Substitutions in a minibinder against an MnmA-like C-terminal domain

The target was a tRNA-specific 2-thiouridylase MnmA-like C-terminal domain-containing protein from unclassified Gemmatimonadota, possibly a single domain of it, with the sequence: MVVGRGAELFGHELSLTEVNWLADPLAPGDAVWVQCRYRARAVPGTIAAQADGRIALRLAEPVRAITPGQSGVLYDADDRLLGGGVIA

The starting design was a 70-residue minibinder: HLSFSEQLAELRADQDEIGADIFLDFVSDLKAFSGSSKSILASIKSTYTKKADDAEAEYKRQKKEIIDAN

The predicted pose of the binder on its target:
């Protein structure tokens, strides 16, 4: 029997809950840069889905050490702060 | 002695920290004033949008200084 944890600490997908926007909300297909860890570089990605104060992101590169409950902070291509949410 | 690349990277890391703090303070005020009038909630959003705009402007000013110096 093999019990594995695939890429649970490491993956291309990130979901945010309790999303609050400072700018107009992004839409599915829009590019976004997300900071997943305090003091870490924002990672490029795409909005995959958005509903009910939640967004799903598909990241251009896998992210390690994602901590559910921490904040994900969102930026646009011009380094403008857009908003953020709670990492699920 | 920091290289051009290192100066830009350090500036951006500092800006990301400022942005995260602005966002967290925004959320904190939204929670603290939960149930307030629409005008109060709009004022909170306007306040933090201005803080974000000001921080972005200062970041871009400092970025230009680094570029112009190199």
């Amino acid at each position: 029997m093999v019990v594995g944890r695939g890429a649970e600490l490491f993956g291309h997908e990130l979901s945010l809950t309790e999303v609050n926007w400072l700018a107009d909300p992004l839409a599915p297909g829009d590019a976004v840069w997300v900071q997943c860890r305090y003091r870490a570089r924002a990672v490029p990605g795409t909005i995959a889905a958005q509903a009910d104060g939640r967004i799903a992101l598909r990241l251009a590169e896998p992210v390690r050490a994602i901590t559910p409950g921490q904040s994900g902070v969102l930026y646009d291509a011009d380094d403008r702060l857009l908003g953020g949410g709670v990492i699920a | 002695h920091l290289s051009f690349s290192e100066q830009l990277a350090e500036l951006r890391a500092d800006q990301d920290e400022i942005g995260a703090d602005i966002f967290l303070d925004f959320v904190s005020d939204l929670k603290a004033f939960s149930g307030s009038s629409k005008s109060i909630l709009a004022s909170i959003k306007s306040t933090y949008t201005k803080k974000a705009d000001d921080a972005e402007a200062e970041y871009k000013r400092q970025k230009k200084e680094i570029i112009d110096a190199n």

The site on the target combined strand residues, including Gln35, Val73, Tyr75, Gly83 and Gly84, with loops spanning Glu18 to Ala23, Arg37 to Ala42 and Asp78 to Leu81. The binder's first helix lay across it, with Glu17 at target Tyr38 and Arg39, and Phe23 on target Asn20, Gly83 and Gly84. Its second helix met target Leu22 and the Asp78 to Leu81 loop. All structures and changes in binding came from computation, not from experiment.

Round 1. Binder Leu30 was changed to Asp and Lys31 to Ile, and predicted binding was much weaker than for the starting design, which remained the running best. Leu30 had rested on target Asn20, while Lys31 had only grazed target Glu18. The variant could not be placed reliably, so its contacts were unknown. Adding a negative charge and removing a positive one near that glutamate may have been costly.

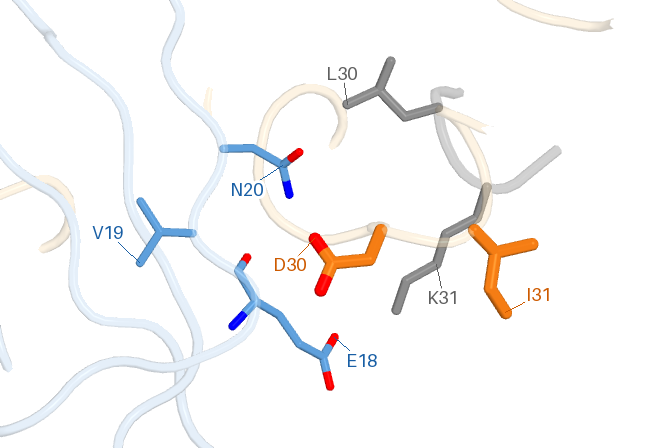
Binder Leu30 to Asp and Lys31 to Ile near target Glu18, Val19 and Asn20, with old side chains gray, new ones orange and target residues blue. The close-ups each come from a single predicted structure, whose polar contacts are dashed; the description keeps to bonds found in a majority of the models.

Round 2. With Ala20 to Ser and Lys31 to Arg, the binder scored far below the running best. Its Ala20 had sat at the edge of contact with target Gln35, Val73 and Tyr75, and Lys31 just reached target Glu18. No dependable model of the complex emerged. Both substitutions were chemically mild, and the earlier contacts did not account for so large a loss.

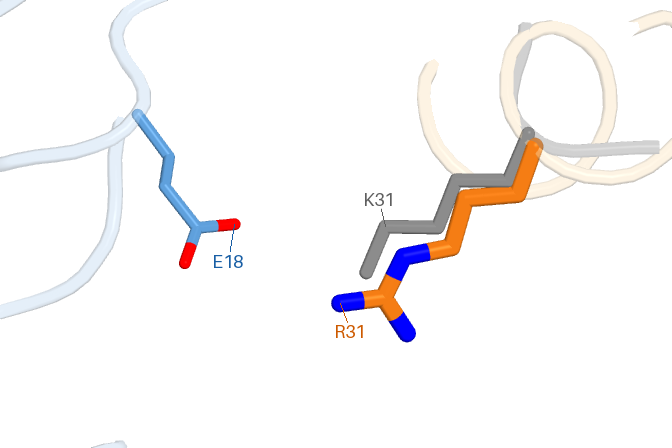
Binder Lys31 to Arg beside target Glu18.

Round 3. Asp16 to Leu together with Tyr59 to Arg was computed to be favorable, and the variant became the running best. Binder Leu16 kept the backbone hydrogen bond to target Tyr75 and added packing against Tyr75, Arg41 and Asp79. A nonpolar side chain plausibly suited the tyrosine ring better than a carboxylate, and avoided repulsion from Asp79. Binder Phe23 also gained contact with target Val73 and Leu81. Arg59 lost the tyrosine's hold on target Asp79, so the contacts pointed to Leu16, although it was not tested alone.

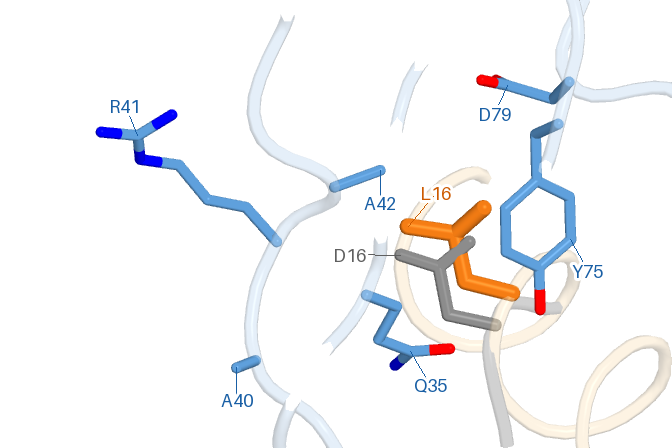
Binder Asp16 to Leu among target Gln35, Arg41, Tyr75 and Asp79.

Round 4. When Gly19 went to Ala and Glu56 to His, computed binding went up, and both were carried into the running best. The methyl group of binder Ala19 pressed on target Tyr75, which glycine had hardly reached; alanine also generally stabilizes a helix. His56 gave up a salt bridge to target Arg80 but still lay against it and formed a hydrogen bond to the backbone of Asp78. Binder Arg59 now paired with target Asp79. Either substitution could have supplied the gain.

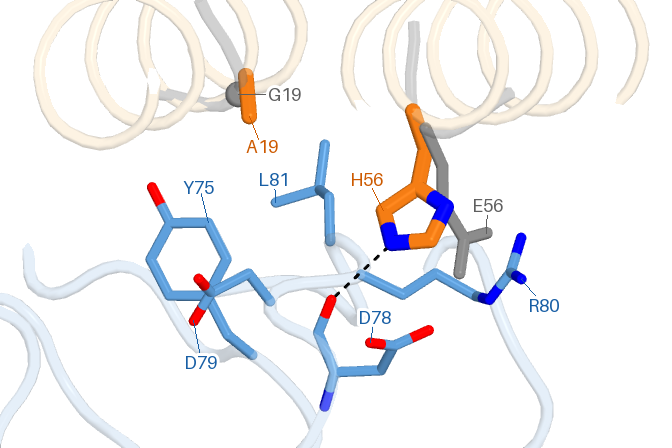
Binder Gly19 to Ala and Glu56 to His with target Tyr75, Asp78, Asp79, Arg80 and Leu81.

Round 5. Glu17 to Asp, Tyr48 to Lys and Lys60 to Arg made predicted binding far weaker, and the running best stood. Binder Glu17 had packed and hydrogen-bonded with target Tyr38 and formed a salt bridge to Arg39. Tyr48 had brushed target Leu22, and Lys60 had paired with target Asp78. The variant's position on the target was uncertain. A shorter acid or the loss of an aromatic ring might have contributed, but the effects could not be separated.

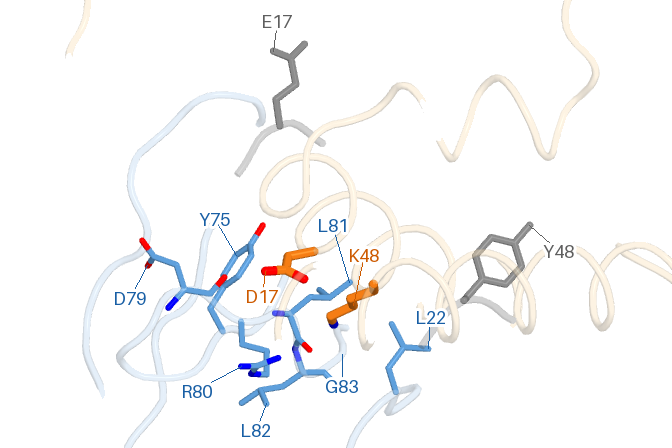
Binder Glu17 to Asp and Tyr48 to Lys, shown with target Leu22, Tyr75 and Asp79 to Gly83.

Round 6. The pairing of Ala19 to Trp with Phe23 to Arg was computed to be highly unfavorable and was discarded. Binder Phe23 had covered target Asn20, Val73, Leu81, Gly83 and Gly84. Arg23 instead formed a salt bridge with target Glu18, while Trp19 took over much of the vacated surface. The binder shifted, separating its Leu16 from target Tyr75 and breaking the salt bridge between its Arg12 and target Asp79. Covering the patch from another position apparently did not make up for this displacement.

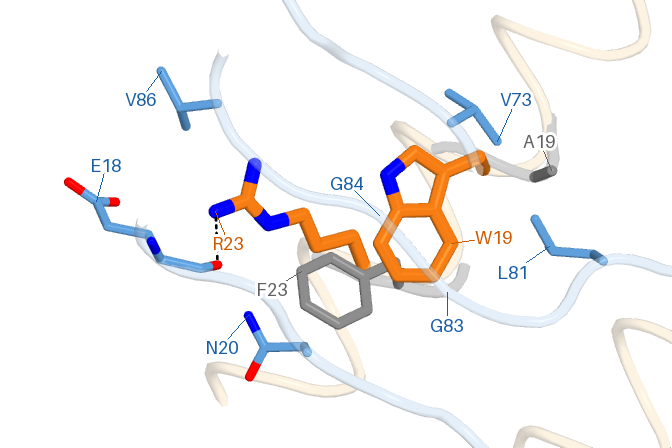
Binder Ala19 to Trp and Phe23 to Arg with target Glu18, Asn20, Val73, Leu81, Gly83 and Gly84.

Round 7. A variant carrying Leu16 to Tyr, Phe26 to Leu and Ala52 to Tyr scored below the running best and was not kept. Binder Tyr16 reached target Gln35 and Arg39 to Ala42, and its backbone hydrogen bond moved from Tyr75 to Gln35. Tyr52 spread over target Tyr75, Arg80 and Leu81, while Leu26 stayed on target Leu22. However, binder Arg12 lost its salt bridge to target Asp79, and binder Phe23 left target Asn20. The larger rings seemed to gain contacts at the expense of the existing fit.

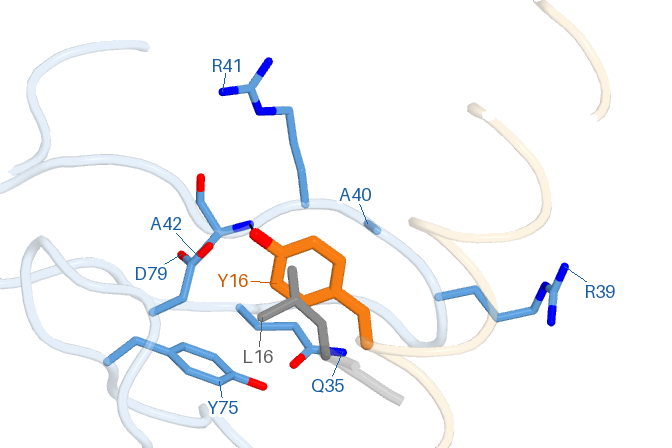
Binder Leu16 to Tyr with target Gln35, Arg39 to Ala42, Tyr75 and Asp79.

Round 8. Computed binding went down sharply with Phe23 to Met, Phe26 to Arg and Lys45 to Tyr, so the running best was retained. Binder Phe23 had occupied the patch around target Val73 and Gly83, and both Phe26 and Lys45 had leaned on target Leu22. No convincing placement was found for the variant. Putting a charged arginine in place of a ring against that leucine was one plausible cause.

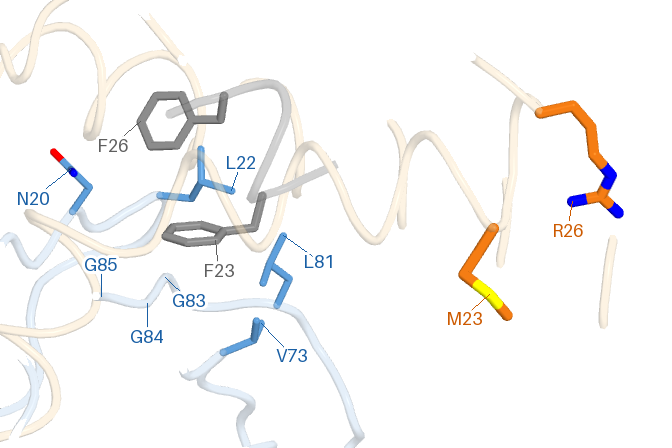
Binder Phe23 to Met and Phe26 to Arg near target Asn20, Leu22, Val73, Leu81 and Gly83 to Gly85.

Round 9. Ala20 to Thr, Phe26 to Gln and Arg59 to Gln together scored well below the running best, by a large margin, and were dropped. Binder Thr20 gained hydrogen bonds to target Gln35 and Tyr75, but Gln59 lost the salt bridge to target Asp79. Gln26 still touched target Leu22, while binder Lys45 and Leu30 came away from target Leu22 and Asn20, respectively. The new hydrogen bonds apparently could not offset the lost charge pair and looser packing.

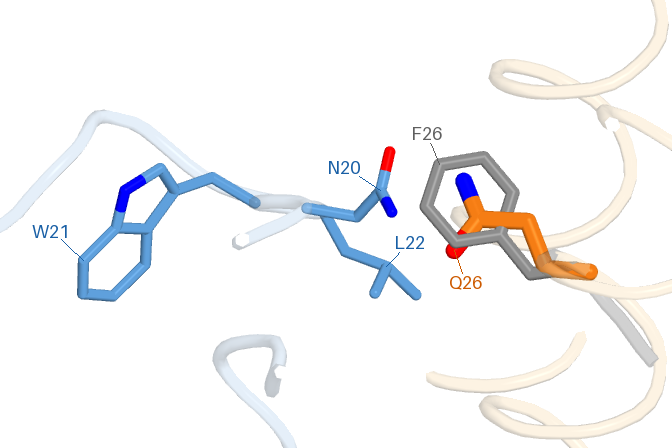
Binder Phe26 to Gln beside target Asn20, Trp21 and Leu22.

Round 10. For Leu16 to Phe with Leu30 to Ala, predicted binding was much weaker, and neither was adopted. Binder Leu16 had fitted against target Tyr75 and Asp79, and Leu30 against target Asn20. The complex could not be modelled with confidence. A rigid ring may have fitted poorly at position 16, consistent with round 7, although shortening Leu30 could also have mattered.

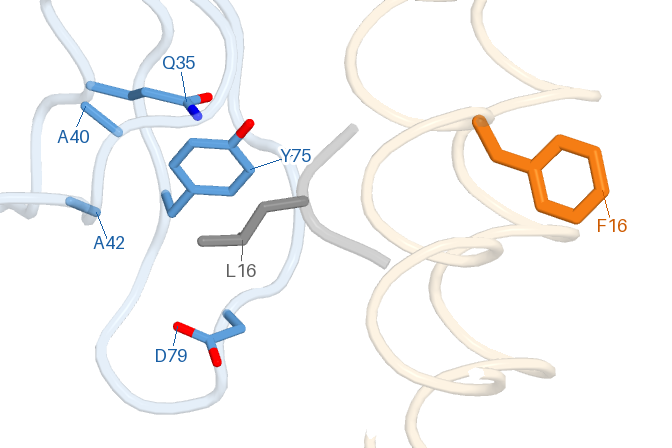
Binder Leu16 to Phe near target Gln35, Ala40, Ala42, Tyr75 and Asp79.

Round 11. Leu16 to Ile combined with Glu17 to Asp was computed to be unfavorable, leaving the running best in place. Binder Ile16 preserved the packing and backbone hydrogen bond at target Tyr75 but no longer lay against Asp79. Asp17 kept the salt bridge to target Arg39 and lost its contacts with Tyr38. Each substitution conserved the chemistry while shortening the reach, and both residues are less suited to helices than those they replaced, which may explain the decline.

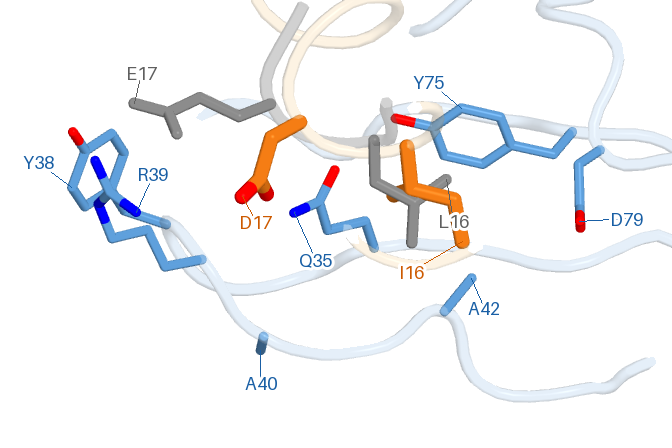
Binder Leu16 to Ile and Glu17 to Asp with target Tyr38, Arg39, Tyr75 and Asp79.

Round 12. After Tyr48 to Glu and Ala52 to Phe, computed binding went down steeply and the variant was set aside. Binder Tyr48 had made only glancing contact with target Leu22, and Ala52 had sat against target Leu81. No trustworthy binding arrangement was obtained. A ring at position 52 may have crowded the interface, or Tyr48 may have supported the binder's own fold.

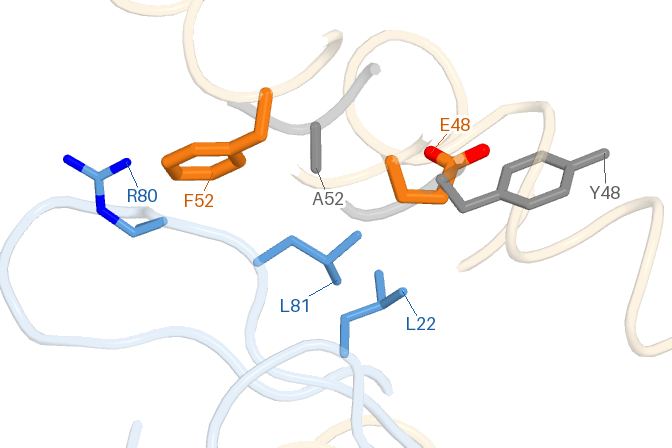
Binder Tyr48 to Glu and Ala52 to Phe near target Leu22, Arg80 and Leu81.

Round 13. Phe26 to Val and His56 to Glu left the binder scoring far below the running best, which was kept. Binder Phe26 had covered target Leu22, while His56 had engaged target Arg80 and the Asp78 backbone. The variant did not settle into a reliable position. Because Glu56 had been compatible with docking in the starting design, the small, branched valine was the likelier cause, though this remained an inference.

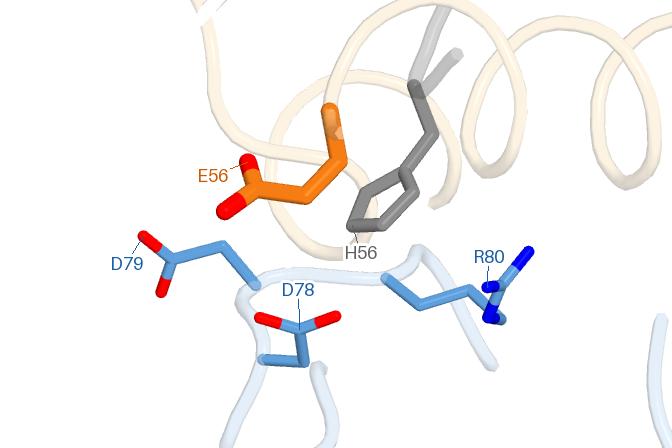
Binder His56 to Glu beside target Asp78, Asp79 and Arg80.

Round 14. With Gln15 to Tyr, Leu24 to Asp and Arg59 to Tyr, predicted binding was stronger, and all three entered the running best. Binder Gln15 had made no lasting contact, whereas Tyr15 lay against target Asp79 and hydrogen-bonded to its backbone. The restored Tyr59 exchanged a salt bridge for a hydrogen bond to the same aspartate. Asp24, replacing a leucine that had skimmed target Ser71, formed a salt bridge with target Arg37, as did binder Asp21. Binder Glu17 let go of target Tyr38. Anchoring on both the acidic loop and the arginine probably outweighed that loss.

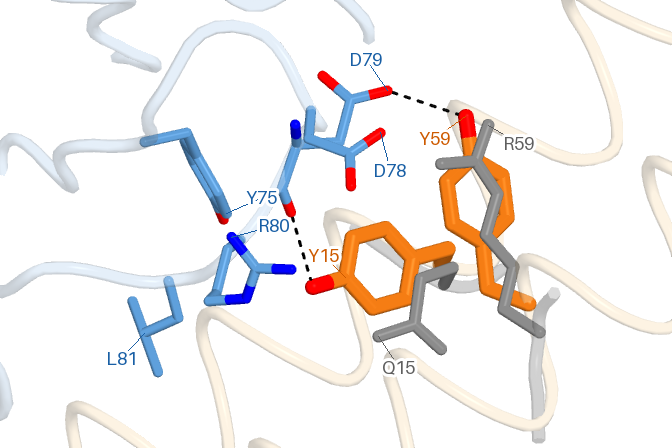
Binder Gln15 to Tyr and Arg59 to Tyr with target Tyr75 and Asp78 to Leu81.

Round 15. Phe23 to Leu with Ala52 to Leu left computed binding essentially unchanged, and the running best was not replaced. Binder Leu23 held target Val73, Leu81 and Gly83 but fell short of Asn20 and Gly84. Leu52 added target Leu22 to its contact with Leu81. Both sites remained nonpolar, and coverage gained at one may have balanced coverage lost at the other.

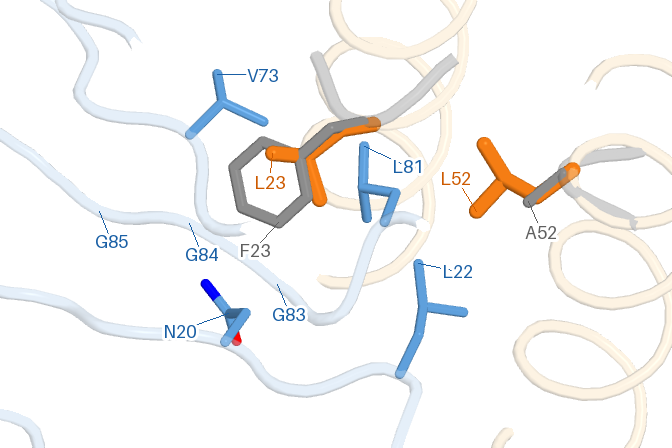
Binder Phe23 to Leu and Ala52 to Leu with target Asn20, Leu22, Val73, Leu81 and Gly83 to Gly85.

Round 16. The variant with Glu17 to Asn and Leu30 to Gln scored level with the running best and was not taken forward. Binder Glu17, by then only marginally in contact, gave way to an asparagine hydrogen-bonded to target Gln35. Gln30 largely withdrew from target Asn20, but binder Val27 moved against it. Neither original side chain appeared essential in this background.

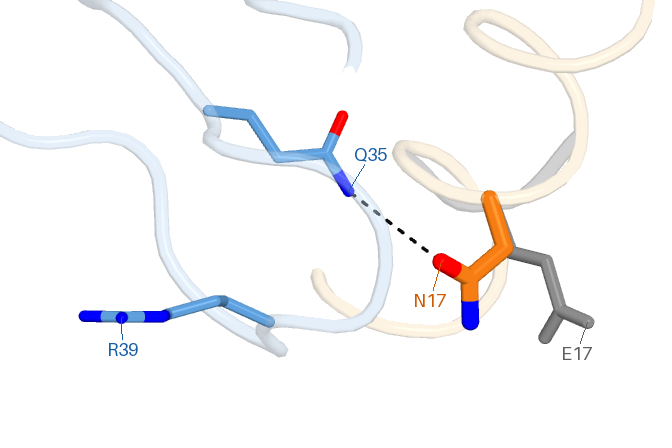
Binder Glu17 to Asn near target Gln35 and Arg39.

Round 17. Val27 to Trp and Lys45 to Leu made no clear difference to predicted binding, so the running best stayed. Binder Trp27 lay on target Glu18 and Val86 and hydrogen-bonded to the Glu18 backbone, while Leu45 touched target Leu22 as lysine had. Target Asn20 lost contact with binder Phe23 and gained it with Phe26. The added contacts at the rim brought no evident benefit.

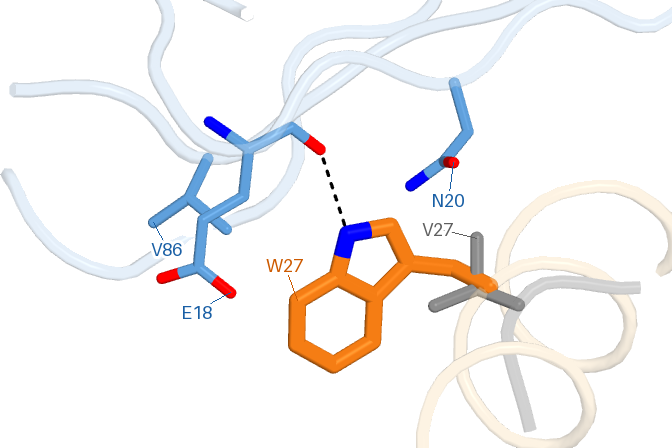
Binder Val27 to Trp with target Glu18, Asn20 and Val86.

The best design overall came from round 14 and differed from the start by Gln15 to Tyr, Asp16 to Leu, Gly19 to Ala, Leu24 to Asp and Glu56 to His. It scored far above the starting design, with a confidently predicted interface. Its sequence was: HLSFSEQLAELRADYLEIAADIFDDFVSDLKAFSGSSKSILASIKSTYTKKADDAHAEYKRQKKEIIDAN

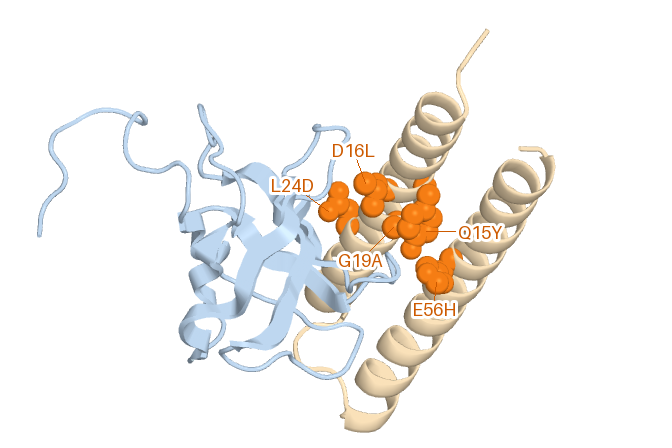
The final complex, with the target pale blue, the binder pale orange and side chains that differ from the start as orange spheres.

The predictions favored a nonpolar center with polar anchors on either side, although no substitution was tested alone. At the center, they favored binder Leu16 and a small Ala19 against target Tyr75, and Phe26 against target Leu22. They also favored a hydrophobic residue at position 23, Phe or (alongside Leu52) Leu, over target Val73, Leu81 and Gly83. On one side, the target's Asp78 to Arg80 loop was best served by binder cations and hydrogen-bond donors: Arg12, Tyr15, His56, Tyr59 and Lys60. On the other, target Arg37 was matched by the binder acids Asp21 and Asp24. Binder positions 17, 27, 30 and 45 tolerated some changes. The predictions disfavored variants with aromatic rings at 16, 19 or 52, arginine at 23, hydroxyl side chains at 20, charged residues at 48, or any tested replacement of Phe26.